# Fitting a helical minibinder to a Deinococcus acetyltransferase

A single leucine on the target, a GCN5-related N-acetyltransferase from Deinococcus, gathers three side chains of the starting minibinder around it. The rest of the site combines hydrophobic helix surfaces, a stretch of glycines and alanine, and two glutamates.

Target sequence: MRDALETPRLLLLPLSRELLMQTLGAGTFRAQGATFGEGWAGEAEVIFPLHLLNLGEEDAVRGSFAVVERASGQATGLLGTKHAPEQGRVEIGYGLTEAGRGQGYATEAVGALLEHLRGWPDVQTVLAETLPDNRPSIRVLEKNSFTLTGRRTDSADGELLCWARPLSQQL

Starting binder, 76 residues: MEELENFRKRLAIYMGVTLFYVGQVIKKAIEKYESGELTPEKYEKAVRDLEKLAEIYDFLAEKYEEVVEAIEEELS

Co-folded model of the target and the binder:
């Protein structure tokens, strides 16, 4: 699989046109050597039509990856950048299925994504946002050396904590 | 059966989101026209985007019909 990222327990597969089309067109499926169950990408699946619209001739969404557990071959989440880099900064997001939680996978996957983003010439700082009471996500960001930088109010989510991680720092 | 009903519901959501983006493309084109910023190139892009969204919608609608038929076969 081209440009897949690997960790000890995970395979991070690029969010390809194939994955987008199969997710939209099937309840469950196999692709790229992994099994994708219903809802494997959670709420992010609702924007997959937009990903297809914007993909053009590219074969995968830049900076977005399906999280696959190596031991089972099961897709257990999605992570990646939320937009193109702007002024040296890019925001990331992630979500795991219930089966994928509580095992340190999010920490492991975010670490791999950060190393991938070091190769992007136009990114110097990675940003993230969390709900204030989302302790698991806060812990994942802290373990990946994100620092709380502020708060903002969102019309849909209310108060959000804002985090930043300079890529000059080692993992 | 529950899996098919869940997929049917997801397809409906995908179709609704796709229609929302159709509306956004049209709205932005009207705004550019009113401001004098709708160049031939921007108009052609809007048309291409609408064509792609229509193709995505047709794909989803076809899958929706297939799932409805599968549900009906299981109830018969």
């Amino acid at each position: 699989m081209r440009d897949a990222l690997e960790t000890p327990r995970l395979l991070l597969l690029p969010l390809s046109r194939e994955l987008l089309m199969q997710t939209l067109g099937a309840g469950t499926f196999r692709a790229q050597g992994a099994t994708f169950g219903e809802g494997w990408a959670g709420e992010a699946e609702v924007i997959f039509p937009l990903h297809l619209l914007n993909l053009g001739e590219e074969d995968a969404v830049r900076g977005s990856f399906a999280v696959v557990e190596r031991a089972s071959g099961q897709a257990t989440g999605l992570l990646g950048t939320k937009h193109a880099p702007e002024q040296g900064r890019v925001e990331i997001g992630y979500g795991l299925t219930e089966a994928g939680r509580g095992q340190g996978y999010a920490t492991e996957a975010v670490g791999a994504l950060l190393e991938h983003l070091r190769g992007w010439p136009d990114v110097q700082t990675v940003l993230a946002e969390t709900l204030p009471d989302n302790r698991p996500s806060i812990r994942v960001l802290e373990k990946n050396s994100f620092t709380l930088t502020g708060r903002r109010t969102d019309s849909a989510d209310g108060e959000l904590l804002c985090w930043a991680r300079p890529l000059s720092q080692q993992l | 059966m529950e899996e098919l009903e869940n997929f049917r519901k997801r397809l409906a959501i995908y179709m609704g989101v796709t229609l929302f983006y159709v509306g956004q493309v049209i709205k932005k084109a009207i705004e550019k026209y009113e401001s004098g910023e709708l160049t031939p190139e921007k108009y052609e892009k809007a048309v291409r985007d609408l064509e792609k969204l229509a193709e995505i919608y047709d794909f989803l609608a076809e899958k929706y019909e297939e799932v409805v038929e599968a549900i009906e076969e299981e109830l018969s």

All structures and outcomes here are computed rather than measured, with each change judged by how a structure prediction model rates the interface.

## 1. L11I and D49Q

Binder Leu11, on helix 1, grazes target Leu24, while Asp49, on helix 2, rests against that central leucine, target Leu53. With both substitutions, computed binding drops sharply. The model cannot place this candidate reliably, so neither change can be singled out.

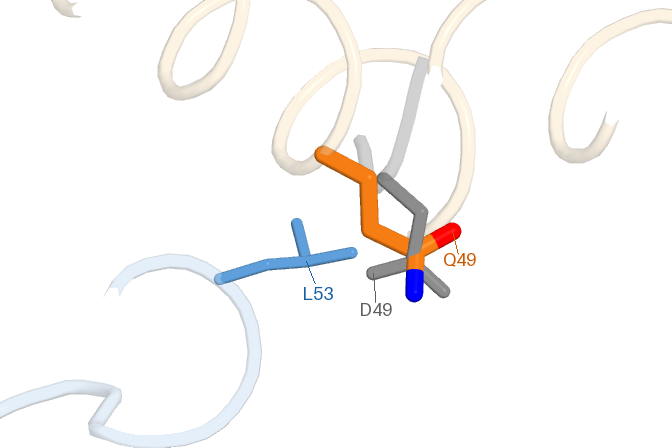
D49Q beside target Leu53, with the old side chain gray, the new one orange and target residues blue. In every panel, a dashed line is a polar contact in that particular model; the discussion ignores those that don't recur across predictions.

## 2. L11W

This candidate changes only binder Leu11, at the edge of target Leu24. The substitution is expected to reduce affinity greatly. Trp11 finds no stable partner, although binder Val17 gains target Pro49. The indole may be too bulky for this position.

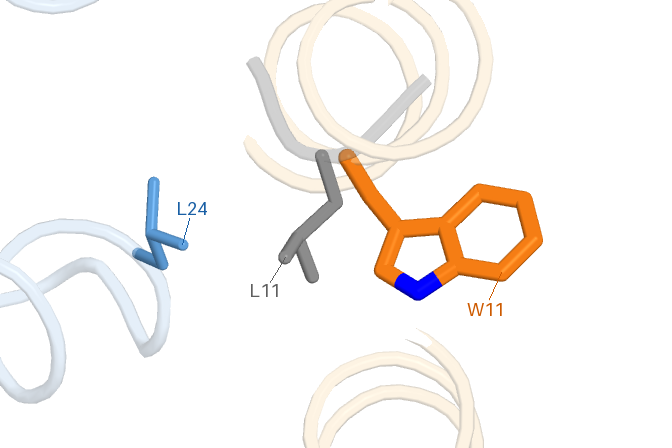
L11W near target Leu24.

## 3. F7Y

Binder Phe7, on helix 1, lies across target Gly25, Ala26 and Gly27. Adding a hydroxyl reduces predicted binding. Tyr7 hydrogen-bonds to the backbone of target Leu24, Gly25 and Ala26, but leaves Gly27. Those bonds may not repay the cost of stripping water from the polar groups.

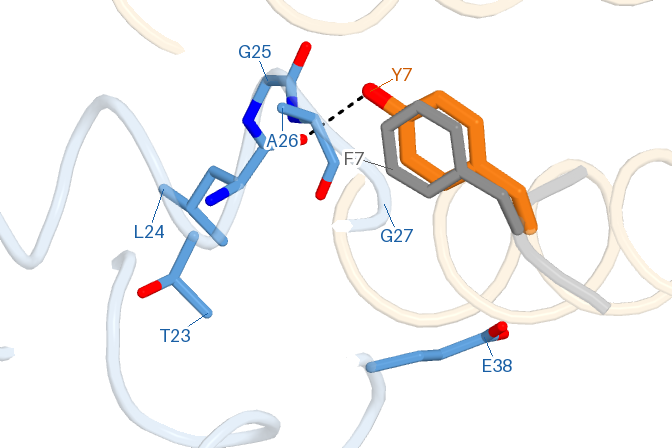
F7Y with target Thr23 through Gly27 and Glu38.

## 4. V17F and L60F

Binder Val17, on helix 1, contacts target Val46, and Leu60, on helix 2, brushes target Leu24. Computed binding falls steeply with the two phenylalanines. No dependable complex emerges; crowding is plausible, but either ring could be responsible.

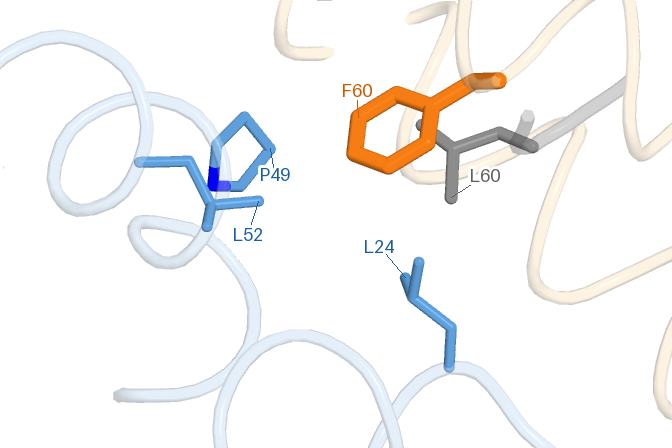
L60F with target Leu24, Pro49 and Leu52.

## 5. N6K and I56M

On helix 1, binder Asn6 just reaches target Glu38; on helix 2, Ile56 sits against target Leu52. Predicted binding is much reduced. Lysine near glutamate looks attractive on paper, but the modelled arrangement is too uncertain to show what either substitution does.

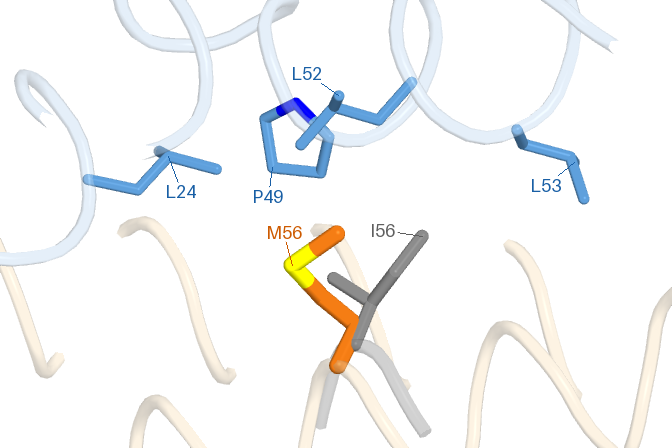
I56M with target Leu24, Pro49, Leu52 and Leu53.

## 6. L11Y and Y21N

Both positions are on binder helix 1, where Leu11 skims target Leu24 and Tyr21 leans on target Leu50. The pair is expected to reduce affinity substantially, and no reliable placement is found. Every candidate replacing Leu11 has fared badly, though only L11W tests that position alone.

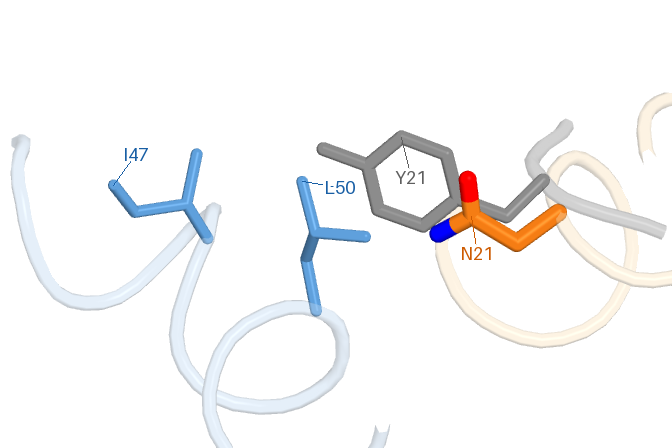
Y21N near target Ile47 and Leu50.

## 7. Y14E

Binder Tyr14, on helix 1, touches target Leu24, Glu45 and Val46 and hydrogen-bonds to Glu45. Computed binding goes far down. There is no trustworthy structure to inspect, but a negative charge beside target Glu45 would probably be repelled.

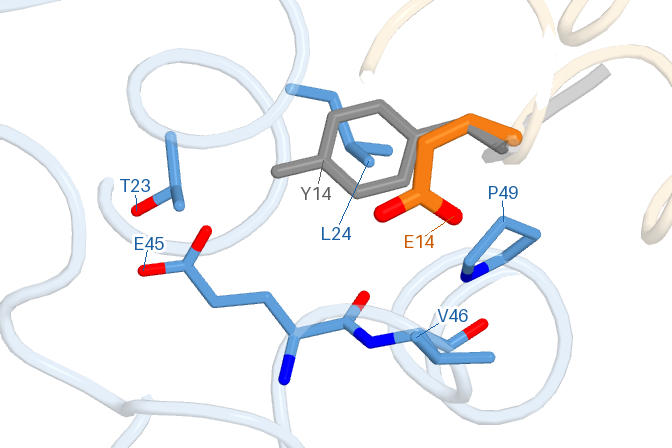
Y14E with target Leu24, Glu45, Val46 and Pro49.

## 8. A70K

Binder Ala70, late in helix 2, has no consistent contact with the target. Predicted binding is improved, and this candidate becomes the current lead. Lys70 has no steady partner either, while binder Ile56 picks up target Leu53. The effect seems indirect, and the contacts do not establish its cause.

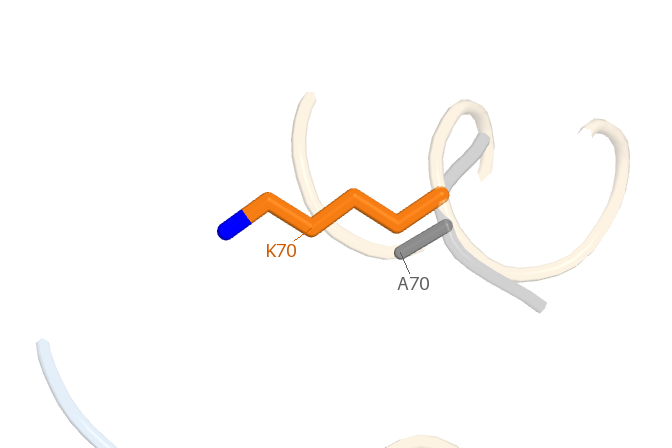
A70K, with no target residue near enough to show.

## 9. Y14S

This substitution removes the ring of binder Tyr14, which contacts target Leu24, Glu45 and Val46. Computed binding goes up, so Y14S joins A70K in the current lead.

Ser14 only brushes the target, and two contacts disappear: binder Ile13 with target Val46, and binder Ile56 with target Leu53. However, binder Arg10, which pairs with target Glu38 and Glu45 from the start, gains hydrogen bonds to the backbone of target Thr23 and Ala26 and reaches Gly39. A small, neutral residue may let Arg10 settle in, without the repulsion suspected for glutamate.

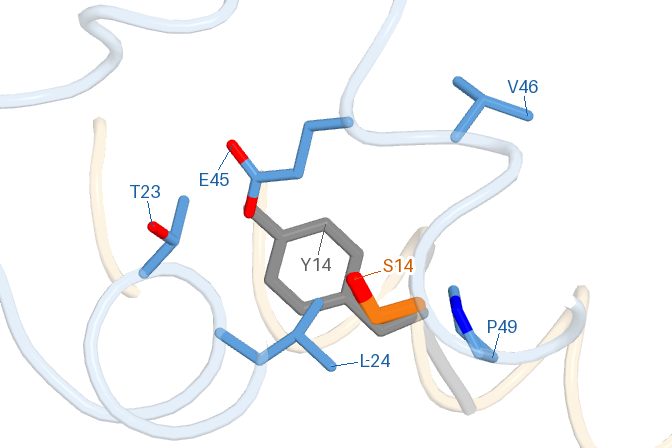
Y14S with target Thr23, Leu24, Glu45, Val46 and Pro49.

## 10. V17I

In the current lead, binder Val17 lightly touches target Val46 and Pro49. The extra carbon is expected to reduce affinity. Ile17 presses on target Val46 and binder Tyr21 gains target Pro49, but binder Arg10 loses its bond to target Ala26 and its packing against Gly39 and Glu45. Added bulk may shift the helix at the arginine's expense.

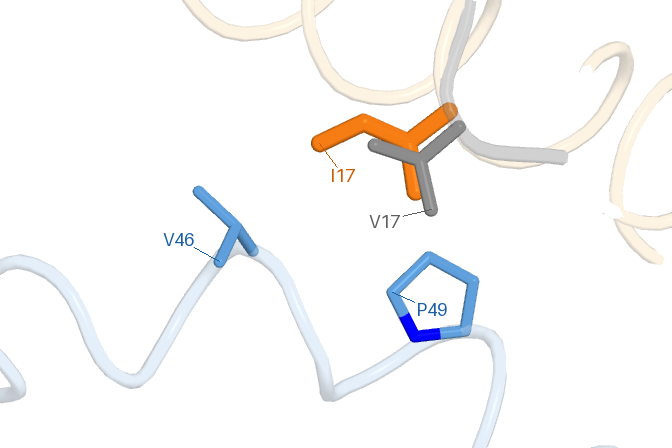
V17I beside target Val46 and Pro49.

## 11. K52E

Binder Lys52, on helix 2, lies along target Leu53. Reversing its charge sends computed binding sharply down. Glu52 keeps that contact and forms a salt bridge with target Arg17, while binder Arg10 loses target Gly39. These small differences do not explain so large a drop.

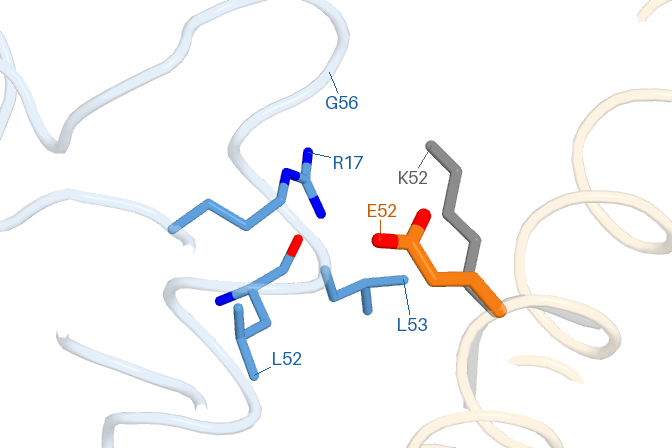
K52E with target Arg17, Leu52, Leu53 and Gly56.

## 12. F59M

Binder Phe59, on helix 2, spans target Met21, Leu24 and Gly25. Predicted binding is reduced with methionine. Met59 retains only target Met21, and binder Arg10 again loses target Gly39. A flexible chain probably covers this patch less well than a broad ring.

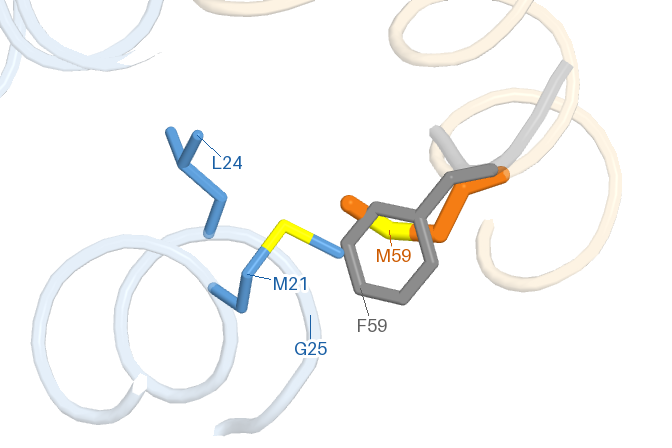
F59M with target Met21, Leu24 and Gly25.

## 13. F7L and Y21L

Two aromatics on binder helix 1 change: Phe7, over target Gly25 through Gly27, and Tyr21, against target Leu50. Together the substitutions are expected to enhance affinity, and both enter the current lead. Leu7 keeps target Gly25 and Ala26, while Leu21 meets target Pro49 as well as Leu50. Leucine may fit these surfaces more easily, but the credit cannot be divided.

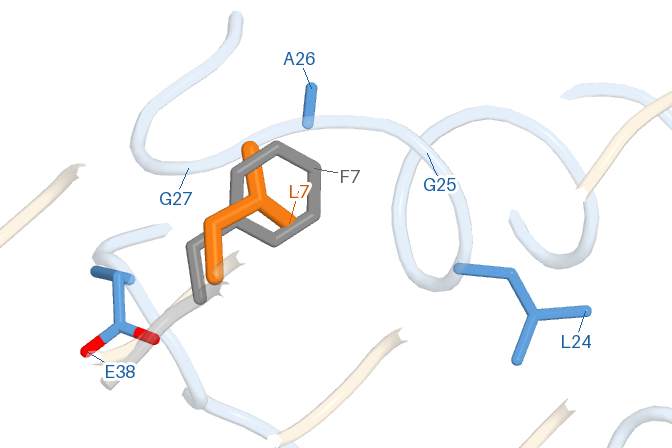
F7L with target Leu24 through Gly27 and Glu38.

## 14. P40E

Binder Pro40, near the start of helix 2, makes no lasting target contact. Predicted binding is essentially unchanged, and the current lead keeps proline. Glu40 also stays clear of the target, which probably explains the indifference.

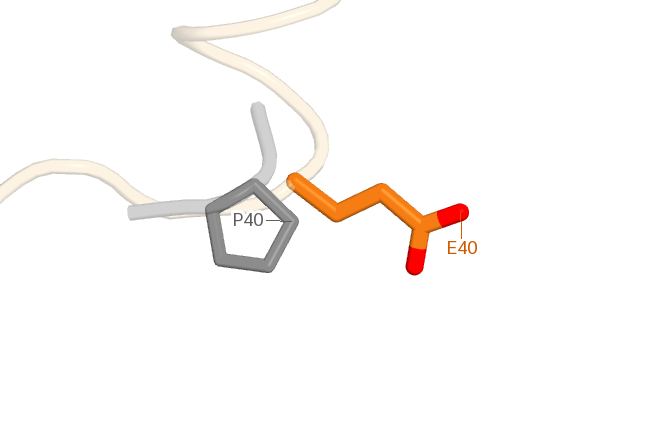
P40E, with no target residue within drawing range.

## 15. T18N

Binder Thr18, on helix 1, makes glancing contact with target Pro49. With asparagine, computed binding goes down heavily. Asn18 holds no steady contact, and binder Arg10 stops packing against target Gly39 and Glu45. Asparagine, more polar and poorly suited to helices, may unsettle how helix 1 sits.

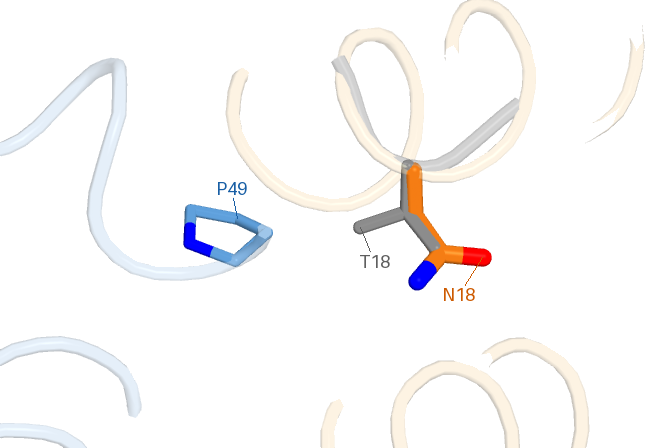
T18N near target Pro49.

## What this target wants

The best design is candidate 13, carrying F7L, Y14S, Y21L and A70K. Its predicted binding is far better than the starting design's, and its interface is modelled confidently.

Final sequence: MEELENLRKRLAISMGVTLFLVGQVIKKAIEKYESGELTPEKYEKAVRDLEKLAEIYDFLAEKYEEVVEKIEEELS

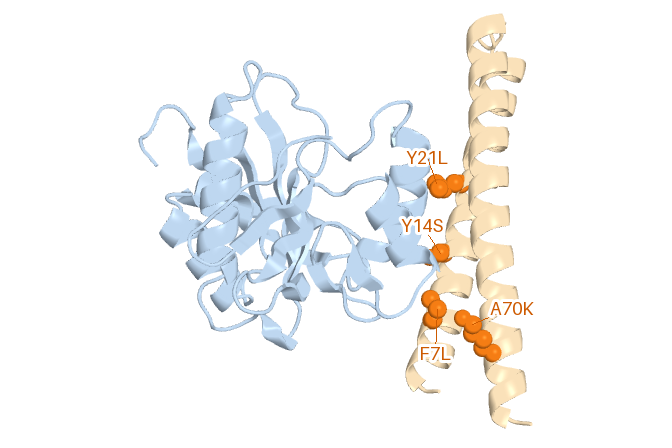
The final complex, with the target pale blue, the binder pale orange and the substituted side chains as orange spheres.

On binder helix 1, the predictions favor an arginine at position 10 that bridges target Glu38 and Glu45 and bonds to the backbone of Thr23 and Ala26, with a small, neutral serine nearby at 14. Binder Glu3 adds a hydrogen bond to the backbone of target Thr28. Leucines at 7 and 21, tested only together, cover target Gly25 and Ala26, and Pro49 and Leu50, respectively; binder Val17 also meets Pro49.

On helix 2, the predictions favor an aromatic ring at 59, over target Met21 and Gly25, and lysine over glutamate at 52. Binder Asp49, Lys52 and Leu53 surround target Leu53, while binder Ile56, Leu60 and Lys63 rest on target Leu52, Leu24 and Gly25, respectively.

The predictions argue for keeping binder Leu11 and Thr18, and against tyrosine at 7, glutamate at 14 or extra bulk at 17. A new hydrogen bond or salt bridge does not guarantee better computed binding, so each substitution is best judged across the whole interface, especially at binder Arg10.